Mutational analysis of an antibody Fv designed against a DUF1801 domain-containing protein

The target is a DUF1801 domain-containing protein from Bacteroidota.

Target sequence: MNQDKEATHFIEKAGEEQREILKLLRNLIAQAVPEAKEQFKWNRPVYGTQKDFSYLQTAKNYVTLGFFNFKKVDDPKRLLEGTGKQMRHIKISKKEDIKAELFSTMLHQAAKQSGN

Starting Fv, numbered sequentially along each chain: VH: EVKLHQSGAELVNPGASVKISCKAPGYNVIGQFLEWVKQRPGHGLEWIGEINPTLDFINYNEKFKDKATFTADTSSNTAYMQLSSLTSDDSAVYYCAKLIGRYWGQGTTVTVSS VL: DIELTQSPSSMYASLGERVTITCKASQDISKVLNWFQQKPGKSPKTLIYHADSLADGVPSRFSGSGSGQDYSLIISSLEFEDMGIYYCLQGSELPYTFGGGTKLELK

Modelled complex:
Amino acid sequence: MNQDKEATHFIEKAGEEQREILKLLRNLIAQAVPEAKEQFKWNRPVYGTQKDFSYLQTAKNYVTLGFFNFKKVDDPKRLLEGTGKQMRHIKISKKEDIKAELFSTMLHQAAKQSGN
Amino acid sequence: EVKLHQSGAELVNPGASVKISCKAPGYNVIGQFLEWVKQRPGHGLEWIGEINPTLDFINYNEKFKDKATFTADTSSNTAYMQLSSLTSDDSAVYYCAKLIGRYWGQGTTVTVSS
Amino acid sequence: DIELTQSPSSMYASLGERVTITCKASQDISKVLNWFQQKPGKSPKTLIYHADSLADGVPSRFSGSGSGQDYSLIISSLEFEDMGIYYCLQGSELPYTFGGGTKLELK
Repeated sequence: MNQDKEATHFIEKAGEEQREILKLLRNLIAQAVPEAKEQFKWNRPVYGTQKDFSYLQTAKNYVTLGFFNFKKVDDPKRLLEGTGKQMRHIKISKKEDIKAELFSTMLHQAAKQSGN
Repeated sequence: EVKLHQSGAELVNPGASVKISCKAPGYNVIGQFLEWVKQRPGHGLEWIGEINPTLDFINYNEKFKDKATFTADTSSNTAYMQLSSLTSDDSAVYYCAKLIGRYWGQGTTVTVSS
Repeated sequence: DIELTQSPSSMYASLGERVTITCKASQDISKVLNWFQQKPGKSPKTLIYHADSLADGVPSRFSGSGSGQDYSLIISSLEFEDMGIYYCLQGSELPYTFGGGTKLELK
């Protein structure tokens, strides 16, 4: 996966704890969806194949792993939050909140496009 | 194509330590999520833990937390697992793997002598 | 710990036969399940990841299905090279755990 320059600046400018989480998530997305492209849109890193499937964002006390269409993603542990029509996110406050294989599965599901 | 290459077989005395290496030519192994797995006849496969060395991310299976230690060497782009205080129960084949089970190393046989 | 129960523990099948191997988890694992093949004296080889995605270089006669607690590996038409032991692995919760294996032998 390519590393977008603006996405890199976004990550490096984050507070120390958030930066560590962002780097882990960027790395996980690259492993889970090797064909993904990283872009910087809407003031955040955005990941896509044919369509955008995920994004990274920061809040004051956590990092957000976002999904543009939560209906594609199995979430039996109720990690996805939000009230949007299609968008949901996982809040990650510390490195231990990163569930590498679970998140990899969710990212892979999100990256699959219907009608392929 | 990604191939994980592990260090060779080890014959060691009880109570000693052994250090197993894992690398992939052309890939940044220490900048990836890696898993370590034990395989012993009659005991199946057991997950030892996972590491992302560059990002200081480590999870040990509680069963192995006092047995295994994960490290890495940035200059050689190599991940390591050290097994300490070896007993006959530690005689097994040990694998490194990338993102549980997508890619496997060839395995490292450890034999603890009597 | 999540327990994975594979069935059958061993089986015989004929060339060209459709083979189904199952893996039942003690709780919902959200399709965080991989299937591996291991031939005698060899390292494991991933066949299926994320329950139903075919790994690179794996013949299309292999497929995976399932959700929740119940998962299957299917070989649509058995070939001689498919003999070996098949394992499932869950990564939904730590510690990651493996099934006990299914030994597939030629009839």

All structures and outcomes described here are computational predictions, and none has been checked by experiment.

1. VH F33V with VL S92R lowers computed binding sharply relative to the starting Fv, which remains the template. VH Phe33 lies against target Leu24, Leu28, Gln31 and Ala100, a largely hydrophobic patch that valine would probably cover less fully. VL Ser92 only grazes target Lys77 and Leu102, and arginine there could bring two positive charges together. The variant has no reliable modelled pose, so neither explanation can be checked.

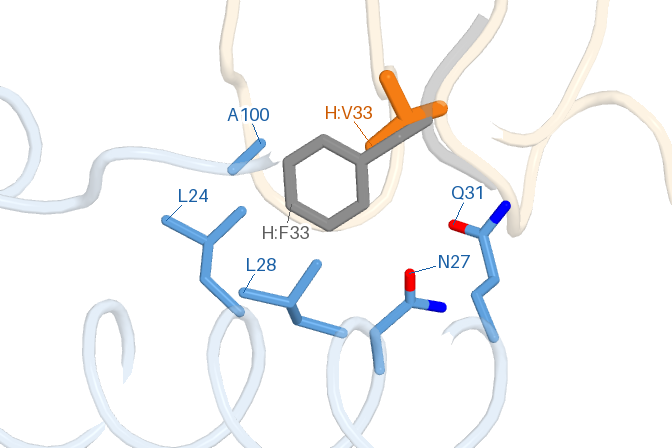
VH F33V overlaid on the template's pose, with the old side chain in gray, the new one in orange and target Leu24, Asn27, Leu28, Gln31 and Ala100 in blue. Here and below, any dashes link polar atoms that lie close in one sampled model; the text goes by what most predictions agree on, which may be fewer bonds.

2. With VH D56F and VL G91P, computed binding falls far below that of the template. VH Asp56 makes a backbone hydrogen bond with target Lys95, and VL Gly91 is just within reach of target Glu101 and Leu102. The variant cannot be placed with confidence. Proline may distort CDR-L3, or phenylalanine may be a poor substitute for an acid beside a lysine.

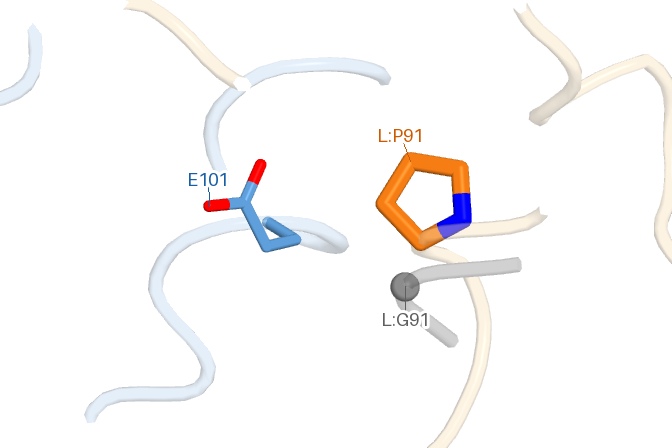
VL G91P shown with target Glu101.

3. VH Q32F/F57R causes a large drop in computed binding. In the template, VH Gln32 rests against target Gln31, and VH Phe57 against target Leu24 and Lys95. An aromatic ring suits the leucine and the aliphatic part of the lysine, whereas arginine adds a like charge. This is only a possible cause, since the variant's pose is uncertain and two residues change together.

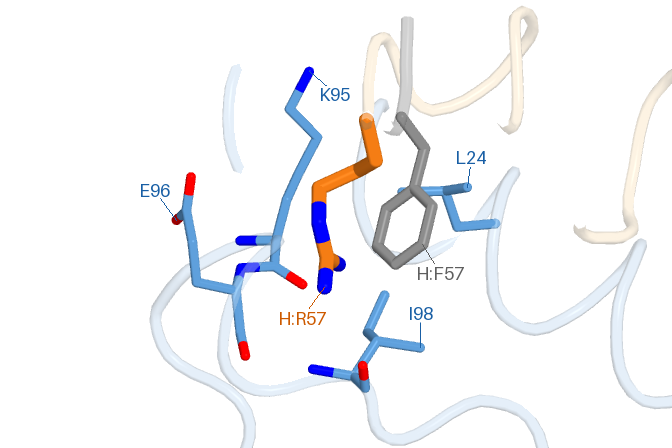
VH F57R overlaid on the template's pose, with target Leu24, Lys95, Glu96 and Ile98.

4. For VL K31Y/V32I, computed binding goes down steeply. VL Lys31 forms a salt bridge with target Asp74, and VL Val32 fits against target Glu101, Leu102 and Thr105. The mutations remove a charge and add bulk to CDR-L1, possibly crowding this surface. No dependable pose is available to show what replaces the old contacts.

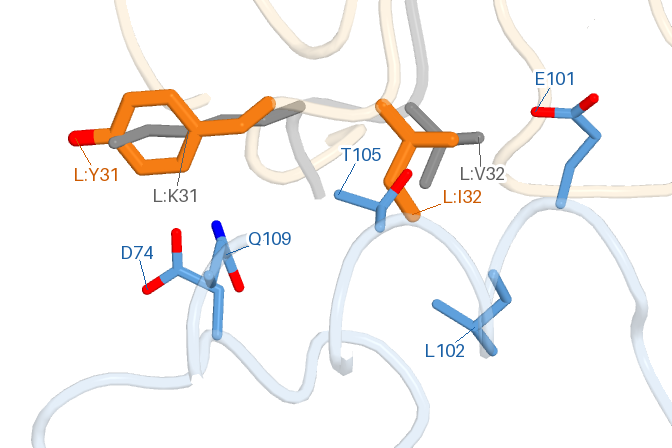
VL K31Y/V32I with target Asp74, Glu101, Leu102, Thr105 and Gln109.

5. VL D28F/E93W sends computed binding far down. VL Asp28 contacts target Pro76, while VL Glu93 lies along target Lys77 and forms a salt bridge with it. Two large aromatics may fit poorly against this target loop, and tryptophan cannot supply the charge pairing. The variant's own contacts are unresolved.

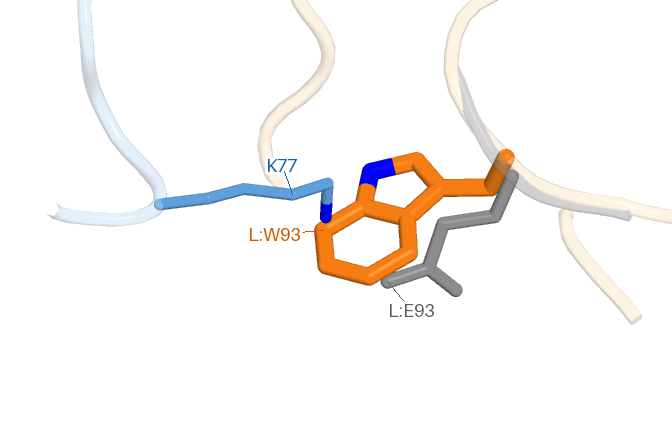
VL E93W overlaid on the template's pose, with target Lys77.

6. VL K31S/V32T raises computed binding, and the variant becomes the template. VL Ser31 gives up the salt bridge to target Asp74 and makes only marginal contacts. VL Thr32 no longer packs against target Leu102 but stays against Glu101 and Thr105, adding a hydrogen bond to the latter. Elsewhere, VH Phe57 gains contact with target Ile98. Threonine plausibly helps by offering a hydroxyl within the shape of valine. The salt bridge appears dispensable, which makes bulk the likelier problem in variant 4.

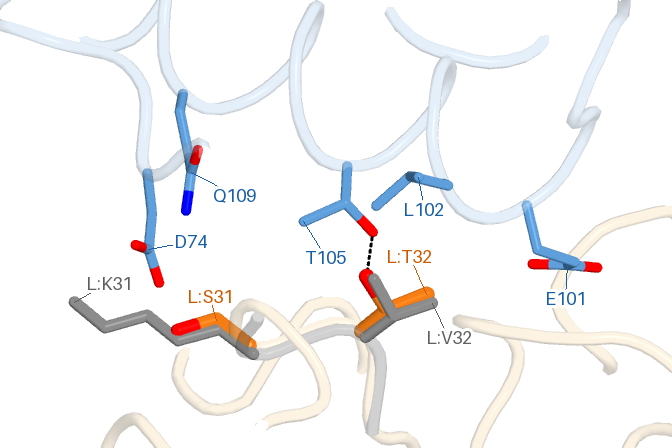
VL K31S/V32T with target Asp74, Glu101, Leu102, Thr105 and Gln109.

7. With VH F57L/G101A, computed binding goes down. VH Leu57 meets target Glu96 in place of the Leu24, Lys95 and Ile98 covered by phenylalanine. VH Ala101 brushes target Gln31, whereas glycine brushes target Glu101. VH Gly31 also loses its backbone hydrogen bond with target Asn27, VH Phe33 leaves target Leu28, and VL His50 reaches target Ala32. Such scattered changes suggest that the whole Fv shifts, which either mutation could cause.

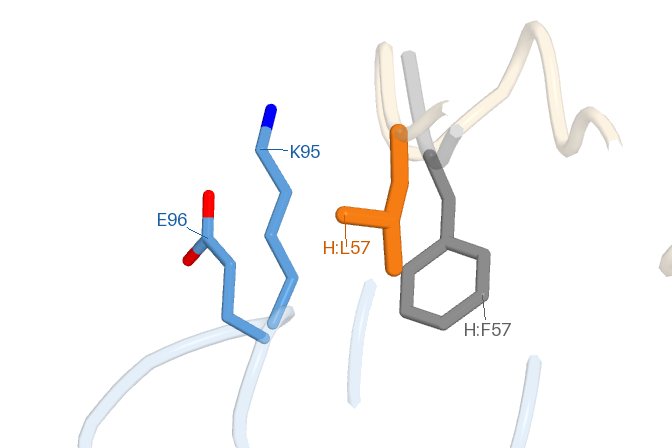
VH F57L with target Lys95 and Glu96, the template being overlaid on the variant's pose.

8. VH G31H combined with VL S92A increases computed binding, and both mutations are carried forward. VH His31 keeps the backbone hydrogen bond that glycine makes with target Asn27. VL Ala92, like the serine, stays at the fringe of the interface near target Leu102, and VH Ile100 loses contact with target Ser104. These contacts do not explain the gain.

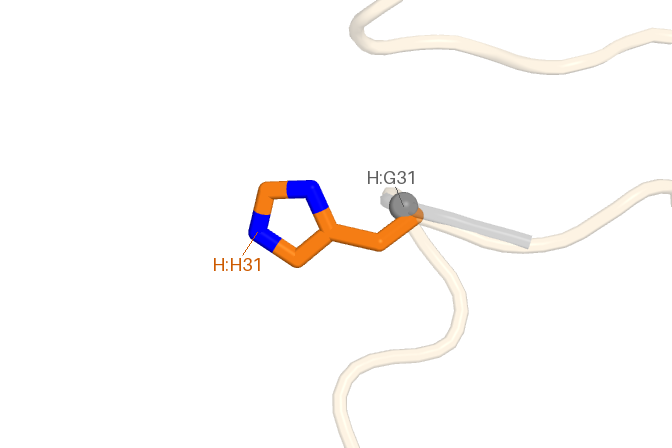
VH G31H, with no target residue near enough to be drawn.

9. VH H31S/L55I reduces computed binding greatly. The template's bond between VH His31 and target Asn27 involves the backbone, so serine could in principle keep it. VH Leu55 lies across Lys23, Leu24 and Asn27 on a target helix, where β-branched isoleucine might fit less well. No trustworthy pose emerges, and the two effects cannot be separated.

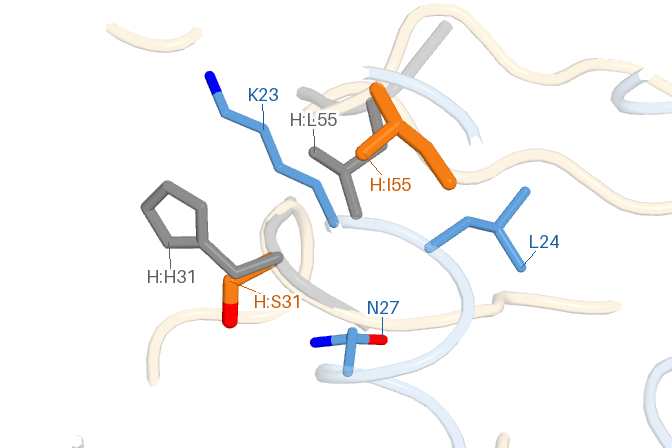
VH H31S/L55I with target Lys23, Leu24 and Asn27.

10. The single mutation VH N52F produces a large rise in computed binding and enters the template. VH Asn52 touches target Leu24 and hydrogen-bonds to target Asn27; phenylalanine gives up that bond and packs against both. VH Ile100 gains contact with target Gln31 and Ala100. In exchange, target Gln31 loses its backbone hydrogen bond with VH Phe33 and its contact with VH Leu99, and VH Leu55 leaves target Asn27. The likely benefit is fuller burial of target Leu24, as a third ring joins VH Phe33 and Phe57 around it.

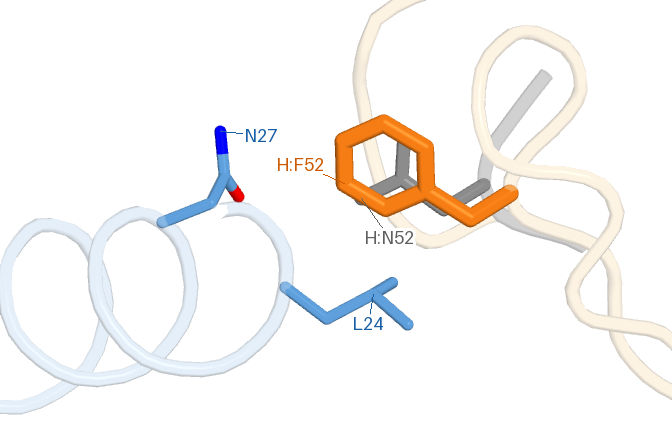
VH N52F with target Leu24 and Asn27.

11. VL S30G/A92Y leaves computed binding essentially unchanged, and the template is kept. VL Tyr92 packs against target Pro76, Lys77 and Leu102 and hydrogen-bonds to the Lys77 backbone, where alanine makes little contact. VH Ile100 also regains target Ser104. However, VL Gly30 only skims target Pro76, on which serine rests, and VL Thr32 loses its hydrogen bond to target Thr105. The gains and losses may cancel.

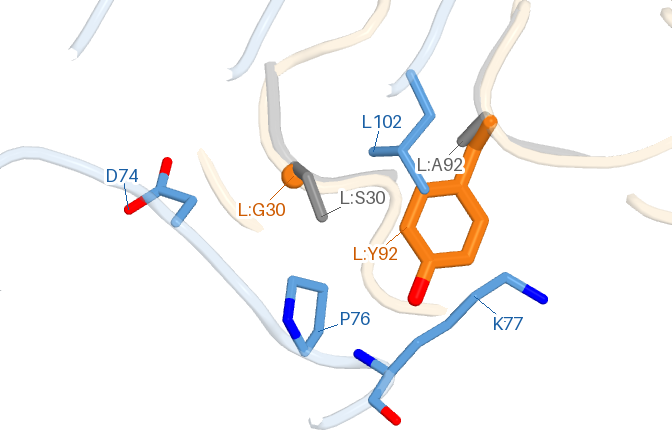
VL S30G/A92Y with target Asp74, Pro76, Lys77 and Leu102.

12. In the VL D28L/T32H variant, computed binding is much lower. VL Leu28 makes no stable contact, whereas aspartate meets target Pro76. VL His32 hydrogen-bonds to the backbone of target Asp74 and touches Pro76, Leu102 and Thr105, but lacks threonine's hydrogen bond to target Thr105 and its packing against Glu101. Target Gln31 also moves from VH Ile100 back to VH Phe33 and Leu99. As in variant 4, a larger residue at VL position 32 may be unfavorable, though neither variant isolates it.

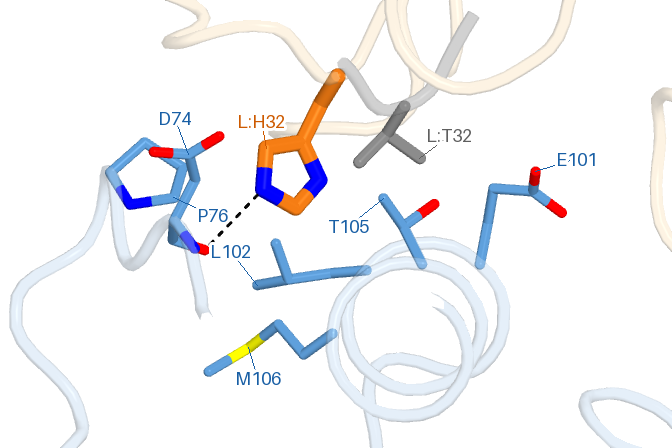
VL T32H with target Asp74, Pro76, Glu101, Leu102, Thr105 and Met106.

13. With VH Q32N and VL Y96K, computed binding goes up, making this variant the template. VH Asn32 hydrogen-bonds to target Asn27 and Gln31, whereas the longer glutamine scarcely meets Gln31. VL Lys96 retains tyrosine's packing against target Glu101 and adds a salt bridge, and VL Asn34 gains a hydrogen bond to the same glutamate. These polar pairings appear to outweigh the losses, which include the backbone bond between VH Ile100 and target Glu101 and the packing of VL Thr32 against target Thr105. Either mutation, or both, may be responsible.

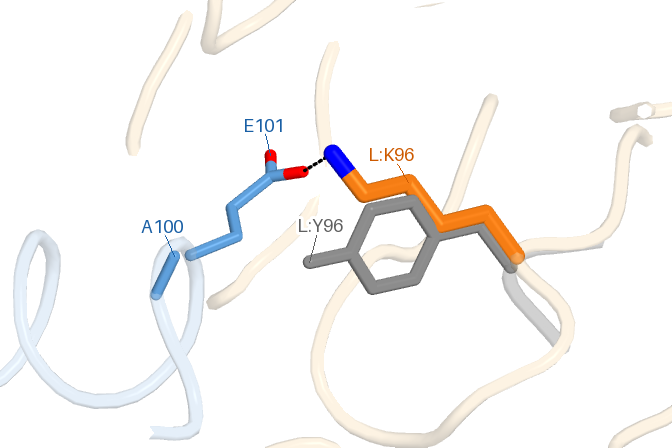
VL Y96K with target Ala100 and Glu101.

14. VH F57R on its own cuts computed binding sharply. Arginine hydrogen-bonds to the backbone of target Lys95 and Ile98 but gives up the ring's packing against these residues and target Leu24. VH Asp56 also loses its backbone bond with target Lys95. The new polar contacts apparently cannot replace nonpolar coverage here, and this mutation could be enough to account for variant 3.

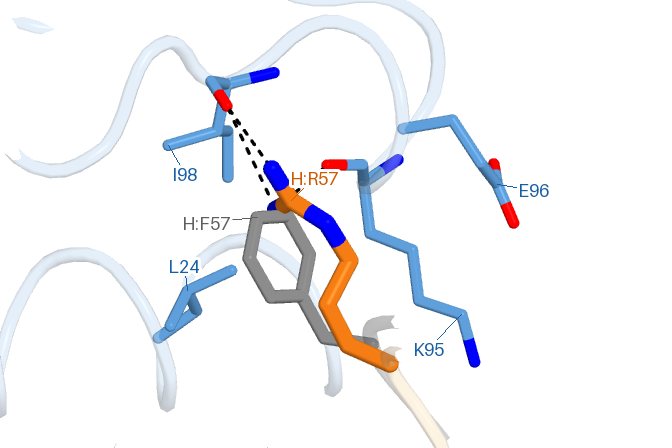
VH F57R with target Leu24, Lys95, Glu96 and Ile98.

15. Pairing VH E50Y with VL G91R gives a steep decline in computed binding. VH Tyr50, like the glutamate, hardly reaches target Ala100. VL Arg91 makes a salt bridge with target Glu101 and hydrogen bonds to target Ser104 and Thr105, far more than glycine offers. Although VL Thr32 and His50 gain contacts with target Thr105, hydrogen bonds are lost from VL Asn34, VL His50 and VH Asp56 to target Glu101, Ser104 and Lys95, respectively. Arginine may displace established partners around a glutamate already paired with VL Lys96, but a cost from the tyrosine cannot be excluded.

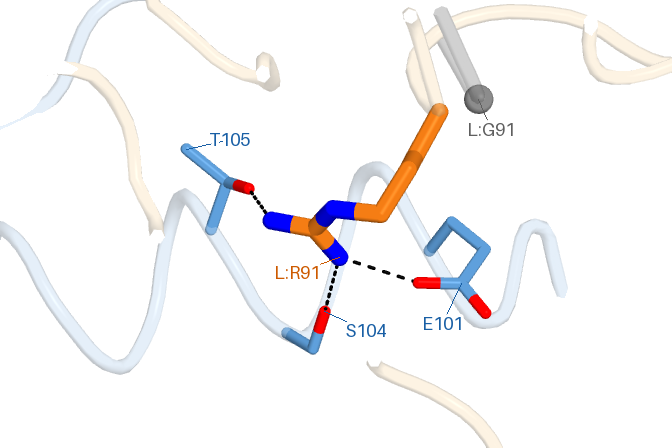
VL G91R with target Glu101, Ser104 and Thr105.

The best design overall is variant 13, which carries VH G31H/Q32N/N52F and VL K31S/V32T/S92A/Y96K. Its computed binding is far above that of the starting Fv, and its interface is predicted with confidence.

Final sequences: VH: EVKLHQSGAELVNPGASVKISCKAPGYNVIHNFLEWVKQRPGHGLEWIGEIFPTLDFINYNEKFKDKATFTADTSSNTAYMQLSSLTSDDSAVYYCAKLIGRYWGQGTTVTVSS VL: DIELTQSPSSMYASLGERVTITCKASQDISSTLNWFQQKPGKSPKTLIYHADSLADGVPSRFSGSGSGQDYSLIISSLEFEDMGIYYCLQGAELPKTFGGGTKLELK

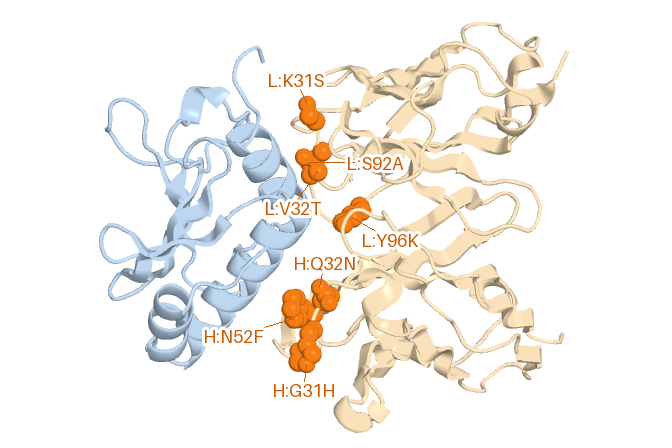
The final complex, with the target in pale blue, the Fv in pale orange and side chains that differ from the start as orange spheres.

The predictions favor a binder that covers the hydrophobic patch around target Leu24, Leu28 and Ile98 with aromatic rings at VH positions 33, 52 and 57, flanked by VH Leu55. The evidence is clearest at VH positions 52 and 57, where single mutations both favor phenylalanine over a hydrogen-bonding residue. At the edge of this patch, target Asn27 and Gln31 suit a short amide at VH position 32.

On the VL side, the predictions favor compact polar residues and complementary charges. VL Lys96 and Asn34 engage target Glu101, VL Thr32 bonds to target Thr105, and VL His50 meets target Ser104 and His108. Acids at VL positions 52 and 93 pair with target Lys112 and Lys77, respectively, while target Asp74 needs no salt bridge.

The clearest substitution to avoid is arginine at VH position 57. Paired mutations also argue, less directly, against shrinking VH Phe33, β-branching at VH position 55, bulky residues at VL positions 31 and 32, hydrophobic replacements for VL Asp28 and Glu93, and proline or arginine in place of VL Gly91. Added contacts do not reliably raise computed binding when they displace existing ones.